# Fitting a minibinder to a leucine patch bordered by arginines

How does a small, soluble protein grip a surface that is both oily and charged? That is the problem posed by this site on the UPF0102 protein GXP06_00225, from Alphaproteobacteria. A helix displays a patch of leucines, with positively charged arginines and bulky tryptophans nearby. Leucines favor being shielded from water, while arginines are costly to bury without a polar partner.

The target sequence: MSRANLGAKRRAEAAGRRGELLAGLILSLKGFTIIARRFKAPGGEIDLVAKRGRLLIFVEVKARASLNDALEAVGYANQRRVSDAASMFLAHHPRLAHCDMRYDIIAVSGWRWRHITSAWLDDD

The starting minibinder, 67 residues long: LDEKMKKFLKSMLNGNPEISRKAKEIYESFLKEKGAKSIEELSEEDKVDALIELYEVKEEAKEEEEQ

Backbone model:
């Protein structure tokens, strides 16, 4: 009984990793370089940090069984956590502080995806 | 398969020798497993799966360099 639950957890973790890989591929195809993955800070985390020229983006990946579920997973709390983690990331990378910053979401379901640019603005 | 995906595939197969060797092995093994002679014969899902596997090779190579 508990073995079946462990198997389901492993498949869910593999699907989440695949979703992040697909998001990274999508960004790479758009000319971005991935400069950090799963950056963690005390108040939050960022799934991907990517750069294209002077544009620095902080990306949240939402992977679900359907694309609609992934889009519905965009939450108010994630916005603040990503903003807090982005501030910490920039504190560790002062050379990037001159970049234009943007917060994006990539929704993923299997091999389908939607890239939402400028999902929110950074609150001061 | 759009032009950006074709460019990515070519760059993986013809780039850094260590990476291109791994990429060729994975690409050819993936085509053989699916019974395809080229990426154009794959379903859209299989095309994306193949590109994800190649992308993973590139990212693993970056991680090894940073260690």
């Amino acid at each position: 009984m508990s073995r079946a639950n462990l198997g389901a957890k492993r498949r869910a973790e593999a699907a989440g990793r695949r979703g992040e890989l697909l998001a990274g591929l999508i960004l790479s195809l758009k000319g971005f370089t991935i400069i950090a993955r799963r950056f963690k800070a005390p108040g939050g985390e960022i799934d991907l940090v990517a750069k294209r020229g002077r544009l620095l983006i902080f990306v949240e990946v939402k992977a679900r069984a359907s694309l609609n579920d992934a889009l519905e997973a965009v939450g108010y709390a994630n916005q603040r956590r990503v903003s807090d983690a982005a501030s910490m990331f920039l504190a560790h990378h002062p050379r990037l502080a001159h970049c234009d910053m943007r917060y994006d979401i990539i929704a993923v379901s299997g091999w389908r995806w939607r890239h939402i640019t400028s999902a929110w603005l950074d609150d001061d | 398969l759009d032009e950006k995906m074709k460019k990515f595939l070519k760059s993986m197969l013809n780039g850094n020798p260590e990476i291109s060797r791994k990429a060729k092995e994975i690409y050819e093994s993936f085509l053989k497993e699916k019974g395809a002679k080229s990426i154009e014969e794959l379903s859209e899902e299989d095309k994306v799966d193949a590109l994800i596997e190649l992308y993973e090779v590139k990212e693993e190579a970056k991680e090894e360099e940073e260690q």

Nothing here is measured: the structures are predicted, and each outcome reflects how the predicting model rates that candidate's interface.

The binder begins with its third helix lying across the target's L21, L22, G24 and L25, reaching target W111 and R18 toward one end and R37 toward the other. Its first helix meets target L25 and L29. Each candidate is made from the running best and compared with it, and every mutation is in the binder.

## 1. E56I and E59S

On helix 3, E56 rests against target L21, and E59 forms a salt bridge with target R37. What happens when these acids become isoleucine and serine?

Predicted affinity falls sharply, and the model finds no convincing placement for the binder. Serine cannot replace the charge that pairs with R37, which may be part of the cost, but either mutation could be responsible.

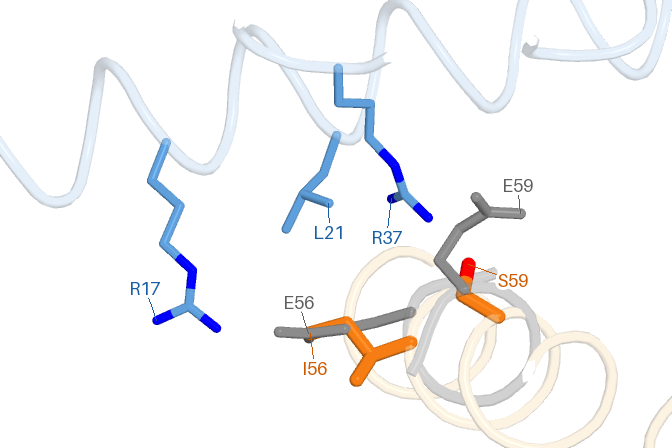
E56I and E59S near target R17, L21 and R37, with old side chains in gray, new ones in orange and target residues in blue. The close-ups each come from a single predicted structure, whose polar contacts are dashed; only those that persist from model to model count as bonds in the text.

## 2. I52A

I52 sits midway along helix 3, against target R18, L21 and L22. Can alanine do the same job?

This candidate comes out far behind in the prediction, with no reliable binding arrangement. Alanine suits a helix, but its methyl group is probably too short to cover the leucines.

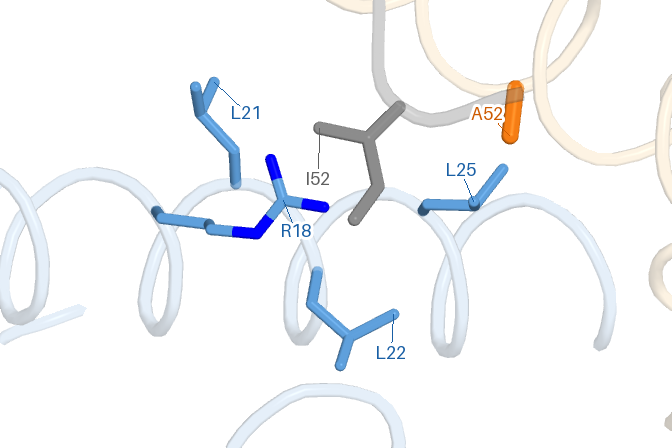
I52A, overlaid on the earlier design's pose, with target R18, L21, L22 and L25.

## 3. E45W and Y55H

E45, early in helix 3, touches target W111. Farther along, Y55 lies over target L21, G24 and L25 and hydrogen-bonds to the G24 backbone. How do tryptophan at 45 and histidine at 55 fare?

The pair underperforms badly in silico, leaving the binder's position uncertain. Histidine is smaller and more polar than tyrosine and may cover the patch poorly, though the bulky tryptophan could also be at fault.

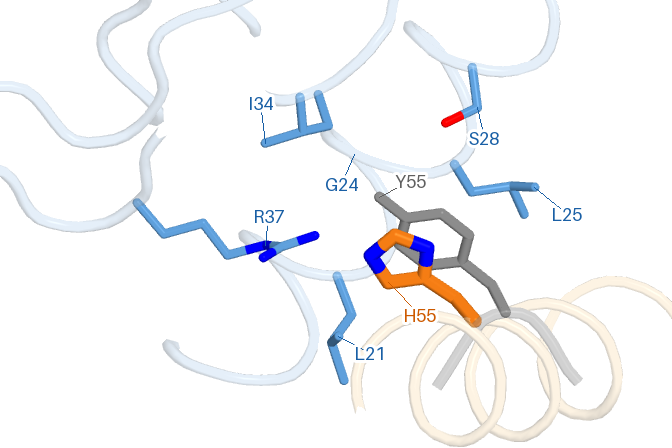
Y55H, superimposed on the earlier pose, with target residues including L21, G24 and L25.

## 4. F8L and Y55F

F8, on helix 1, presses against target L25 and L29, while Y55 covers target G24 and the leucines beside it. What if F8 becomes leucine and Y55 loses its hydroxyl?

The mutations are predicted to destabilize the complex severely, and no well-defined interface emerges. This candidate alone cannot distinguish the loss of the ring at 8 from the loss of the hydrogen bond at 55.

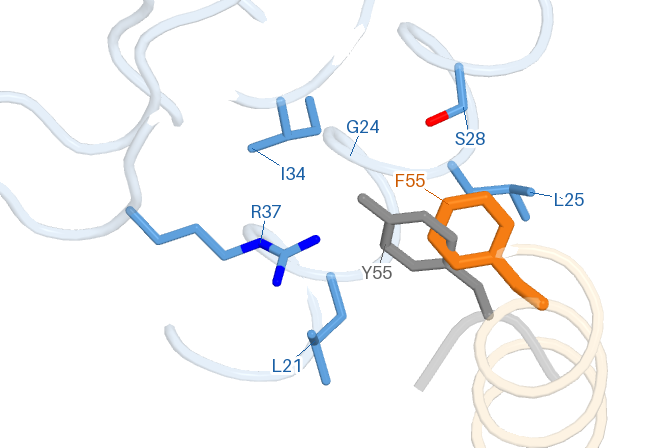
Y55F beside target L21, G24, L25, S28, I34 and R37.

## 5. I52Y

How does tyrosine do at position 52, where isoleucine meets target R18, L21 and L22?

It is far inferior by the score, and the model cannot dock the binder with confidence. Together with the alanine result, this suggests a space of limited size, which a methyl group underfills and a phenol ring overcrowds.

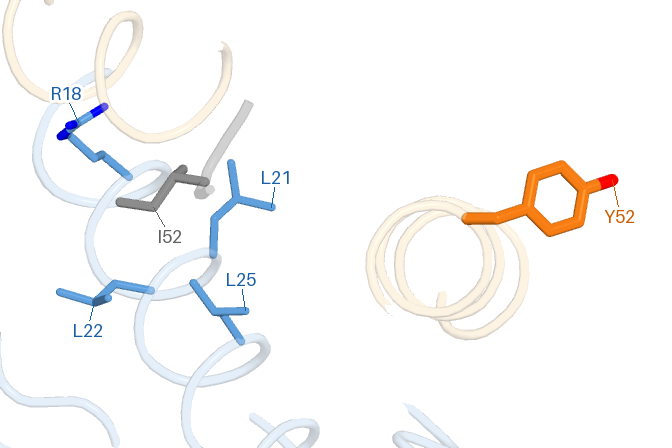
I52Y, placed on the earlier pose, among target R18, L21, L22 and L25.

## 6. D49Q and E56Y

D49, on helix 3, makes a salt bridge with target R18, and E56 leans on target L21. What follows when neutral glutamine and tyrosine replace them?

Predicted affinity falls, and the binder adopts a different pose. Q49 now touches target W111 and W113, hydrogen-bonding to the latter, and Y56 also lies against W111. The acids may help hold the helix in register, although their separate roles are unresolved.

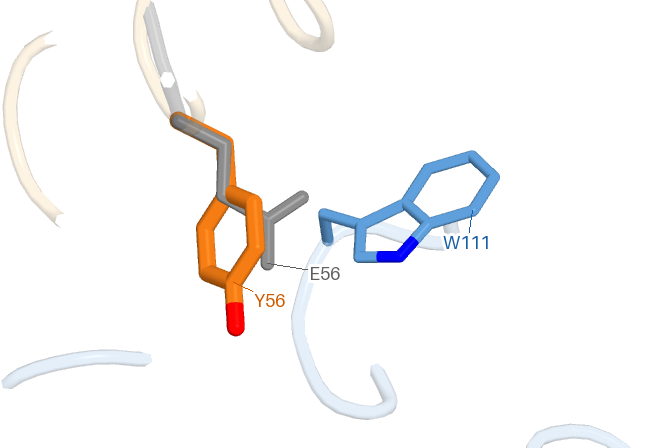
E56Y near target W111, with the old binder overlaid on the new pose.

## 7. E25K and V48I

The binder's E25, on helix 2, has no lasting contact with the target, while V48, on helix 3, touches target W111. What comes of reversing the charge at 25 and adding a carbon at 48?

The candidate outperforms the starting design in silico and becomes the running best. I48 reaches target L22 as well as W111, and K25 still has no steady partner. Elsewhere, binder M5 meets target W113, and Y55 gains a hydrogen bond to target R37. Fuller packing at 48 is a plausible reason, but the charge reversal may contribute, and both mutations carry forward.

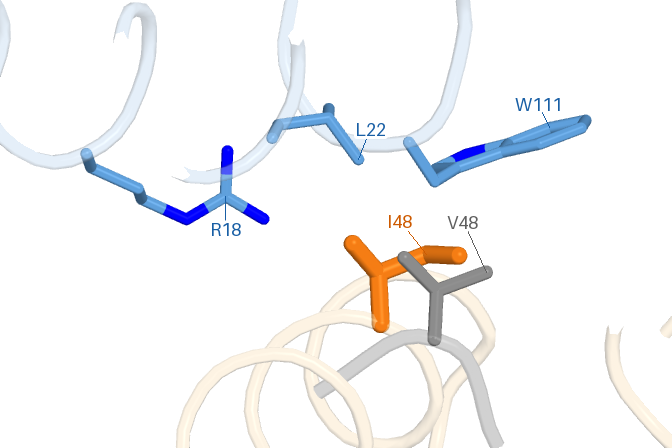
V48I with target R18, L22 and W111.

## 8. L51A and Y55W

L51, on helix 3, only grazes target L25. Y55 now lies against target G24 and L25, with hydrogen bonds to the G24 backbone and R37. What if the first shrinks to alanine and the second grows to tryptophan?

Predicted affinity drops steeply, with no trustworthy pose to inspect. The larger ring may not fit over G24, or L51 may give more support than its light contact suggests.

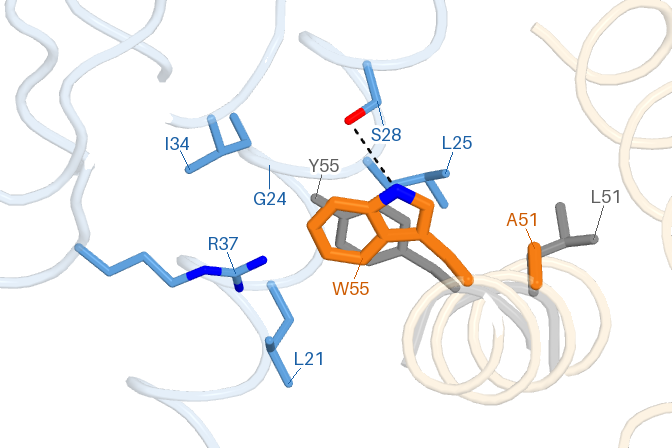
Y55W and L51A near target residues including G24, L25 and R37.

## 9. F8L

F8 lays its ring against target L25 and L29. What does leucine do here with no accompanying mutation?

It puts the candidate far behind in the prediction, and the binder has no settled position. Leucine is hydrophobic too, so the reach or flat face of phenylalanine seems to matter. F8L could therefore account for the loss in candidate 4, though that came in a slightly different background.

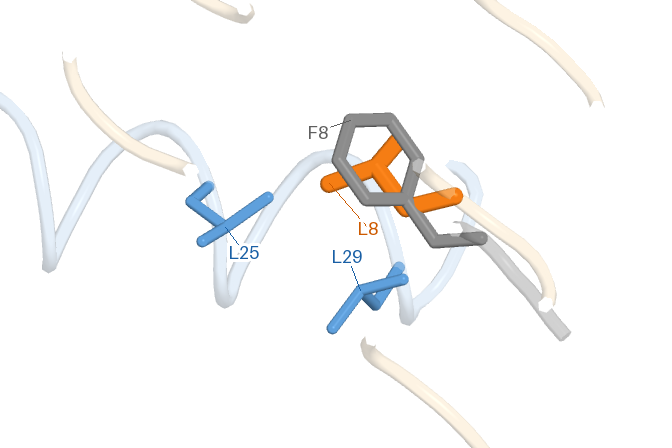
F8L facing target L25 and L29.

## 10. A50V and K58R

On helix 3, A50 makes no persistent target contact, and K58 just brushes target S28. Do valine and arginine make a difference?

Together they are predicted to stabilize the complex, and both join the running best. R58 hydrogen-bonds to S28, while V50 stays out of steady contact. Binder M5 loses target W113, I48 loses target L22, and Y55 gives up its bond to the target's G24 backbone. Arginine's longer reach and broad hydrogen-bonding tip may explain the gain, but an indirect effect of valine remains possible.

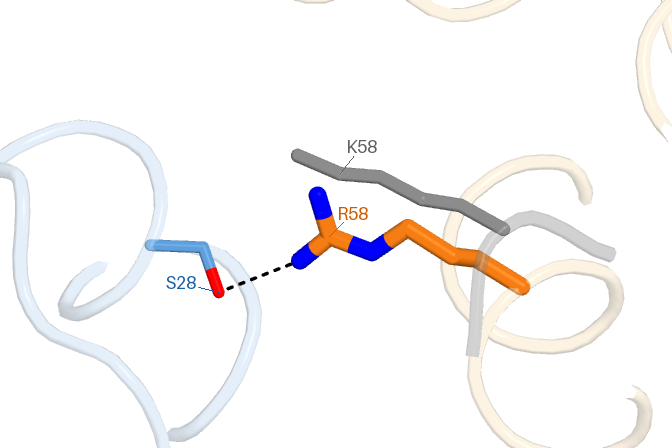
K58R next to target S28.

## 11. E45G and E56G

E45 rests on target W111, and E56 now pairs with target R17 as well as touching L21. What happens when both become glycine?

The candidate underperforms in silico. The glycines keep only glancing contact with W111 and L21, and the salt bridge from 56 disappears. Glycine also tends to loosen helices, so the cost may combine lost contacts with a less stable helix 3.

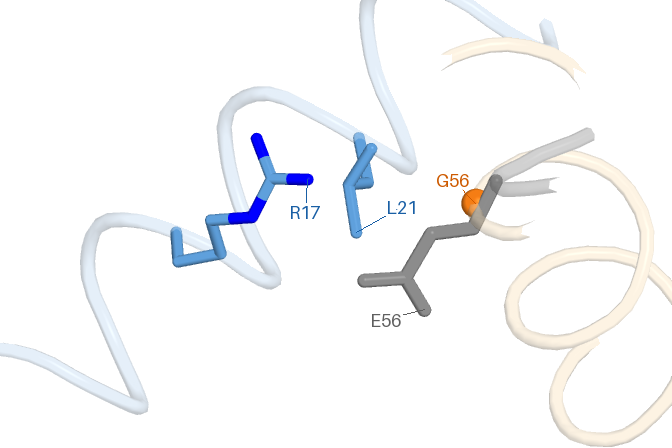
E56G alongside target R17 and L21.

## 12. I52V and Y55F

I52 touches target L21 and L22, while Y55 covers target L21, G24 and L25 and hydrogen-bonds to R37. How does the interface respond when each side chain is trimmed a little?

Predicted affinity is about level, so the running best stands. V52 and F55 keep the same nonpolar partners, though the bond to R37 is gone. Binder M5 and I48 pick up target L29 and L22, respectively. A branched side chain at 52 and a benzene ring at 55 appear to preserve the essential packing.

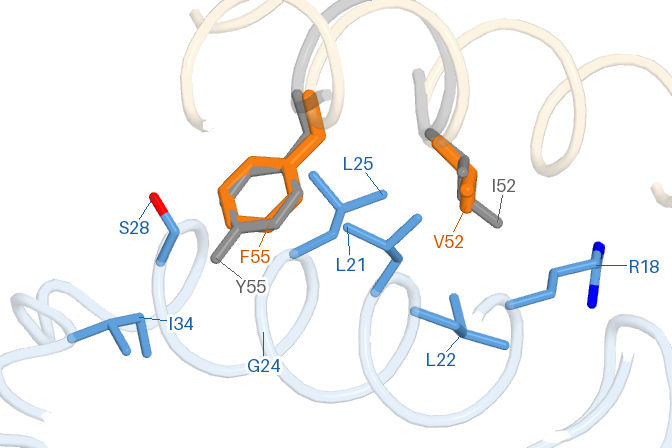
I52V and Y55F with target residues including L21, L22, G24 and L25.

## 13. E59A

E59 lies along target R37 and forms a salt bridge with it. What is the effect of alanine here?

The result is inferior by the score. A59 scarcely reaches R37, and binder E44 loses target W111. Binder Y55 now touches target I34 and K62 hydrogen-bonds to that residue's backbone, but these additions apparently do not repay the lost charge pair.

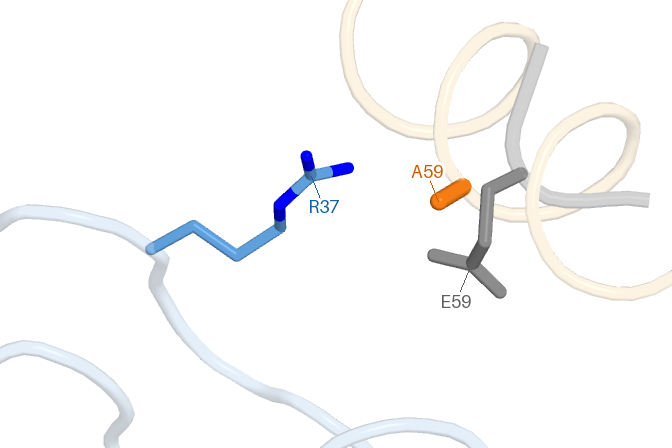
E59A opposite target R37.

## 14. I52Y and E56W

I52 sits on target L21 and L22, and E56, a helical turn away, contacts target L21 and pairs with R17. Is there room for aromatic rings at both positions?

The prediction places this candidate far behind, without a credible docked structure. Tyrosine at 52 is very costly alone in candidate 5, so crowding there is a likely cause, and little can be concluded about W56.

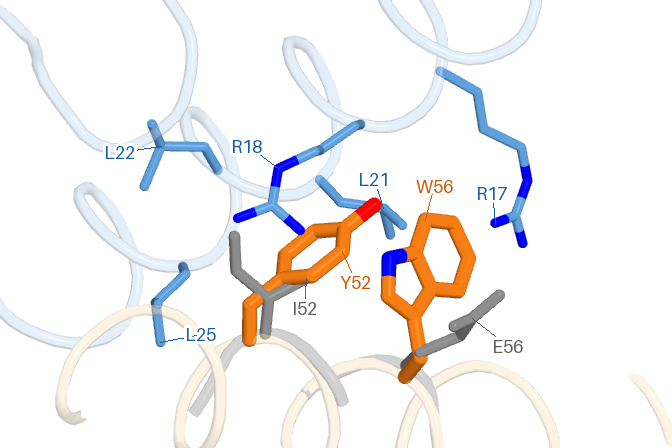
I52Y and E56W, overlaid on the earlier pose, with target R17, R18, L21, L22 and L25.

## 15. Y55F and E66A

Y55 spans target L21, G24 and L25 and bonds to R37, whereas E66, near the binder's C terminus, has no regular target partner. What do phenylalanine and alanine change?

The candidate roughly ties in silico, and neither mutation is kept. F55 retains the packing and adds target S28, A66 remains unengaged, and binder L1 meets target L29. As in candidate 12, the hydroxyl at 55 looks dispensable.

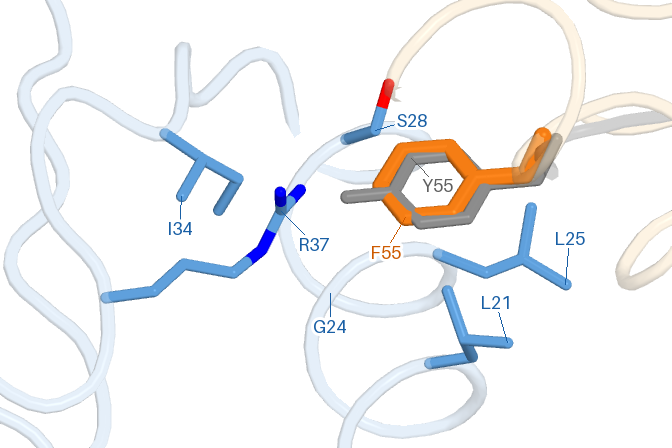
Y55F amid target residues including L21, G24, L25 and S28.

## 16. R58Y

R58 hydrogen-bonds to target S28. Can tyrosine, which also forms hydrogen bonds, take its place?

The mutation is predicted to destabilize the complex greatly, and the model settles on no clear pose. Lysine and arginine, both compatible with this position, are flexible and positively charged. A rigid, neutral ring may lack the shape or charge needed.

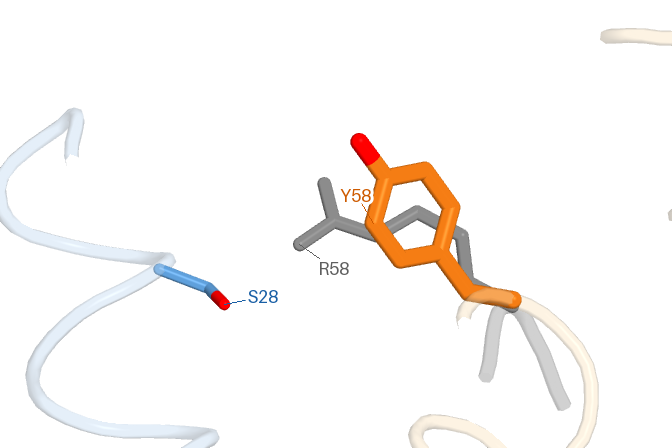
R58Y beside target S28.

## 17. S29K and Y55E

The binder's S29, on helix 2, has no stable target contact, while Y55 covers target L21, G24 and L25 and bonds to R37. What happens with lysine at 29 and glutamate at 55?

Predicted affinity plunges, and no dependable arrangement remains. Glutamate could in principle pair with R37, but it removes the ring and brings a charge onto the leucines. That is the likelier explanation, though S29K is not tested separately.

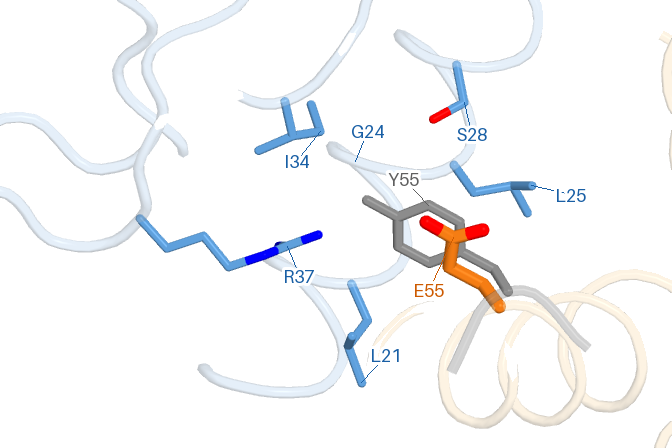
Y55E with target residues including L21, G24, L25 and R37.

## 18. E44Q

E44, near the start of helix 3, touches target W111. Does swapping its acid for an amide matter?

By the score it makes little difference, and the running best is unchanged. Q44 still touches W111, and binder K62 gains a hydrogen bond to the backbone of target I34. The contact at 44 does not seem to depend on charge.

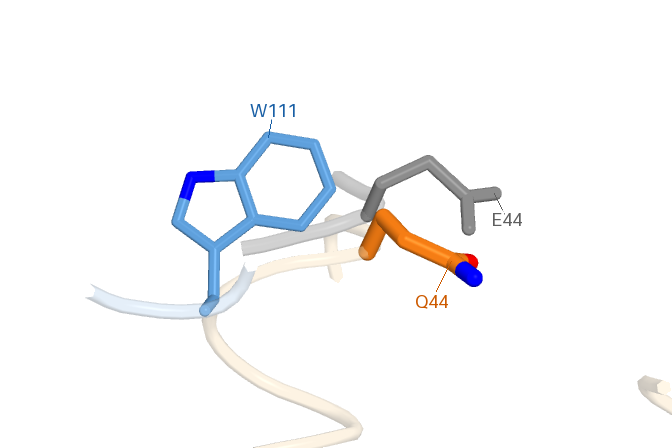
E44Q near target W111.

## 19. L1A

L1, in the loop at the binder's N terminus, lies against target W113. What comes of shortening it to alanine?

Predicted affinity rises, making this the running best. A1 has no steady target contact, but binder F8 adds target S28, and both D49 and the backbone of E45 hydrogen-bond to target W111. Meanwhile, E44 leaves W111 and E59 loses its salt bridge with target R37. Removing the leucine may let the binder settle differently, though the contacts give no clear explanation.

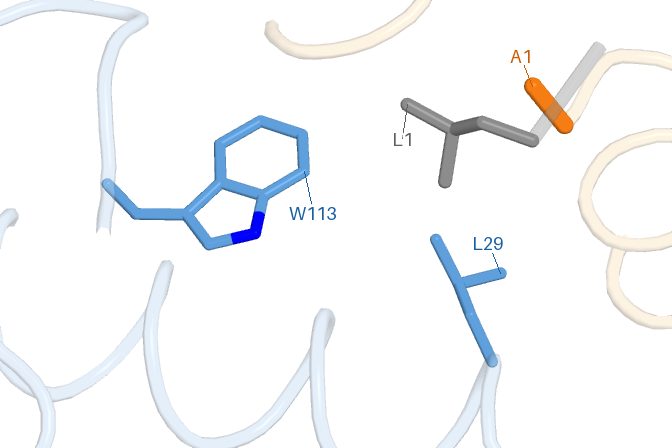
L1A with target L29 and W113.

## What this target wants from a binder

The best design overall is candidate 19, which carries L1A, E25K, V48I, A50V and K58R. It comes out far ahead of the starting design in the prediction, and its interface is modelled with confidence.

Its sequence: ADEKMKKFLKSMLNGNPEISRKAKKIYESFLKEKGAKSIEELSEEDKIDVLIELYEVREEAKEEEEQ

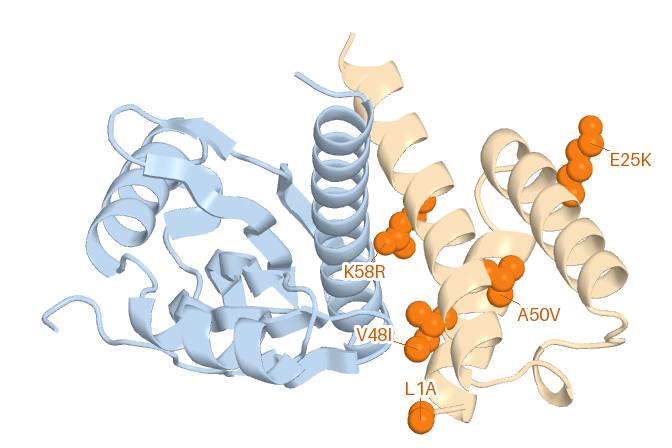
The whole final complex, with the target in pale blue, the binder in pale orange and side chains that differ from the start as orange spheres.

The predictions favor closely fitted nonpolar side chains over the target's leucines. Binder position 52 suits a medium, branched residue, isoleucine or apparently valine, against L21 and L22. Position 55 suits tyrosine or phenylalanine over target G24, where the absence of a side chain probably leaves room for a flat ring. Position 8 prefers phenylalanine against target L25 and L29. Isoleucine at 48, next to target W111, belongs to a favorable pair of mutations.

Around that center, the predictions favor polar partners. In the final model, binder D49 pairs with target R18, E56 and E60 with R17, and E63 with R37, the arginine earlier paired with E59. Binder R58, also introduced in a pair, hydrogen-bonds to target S28, and K62 bonds to the backbone of target I34.

The clearest things to avoid are alanine or tyrosine at 52, leucine at 8, tyrosine at 58, and alanine at 59 while that position pairs with R37. Combined mutations also cast doubt on histidine, tryptophan or glutamate at 55, glycines in helix 3, and removal of the acids at 49 and 56.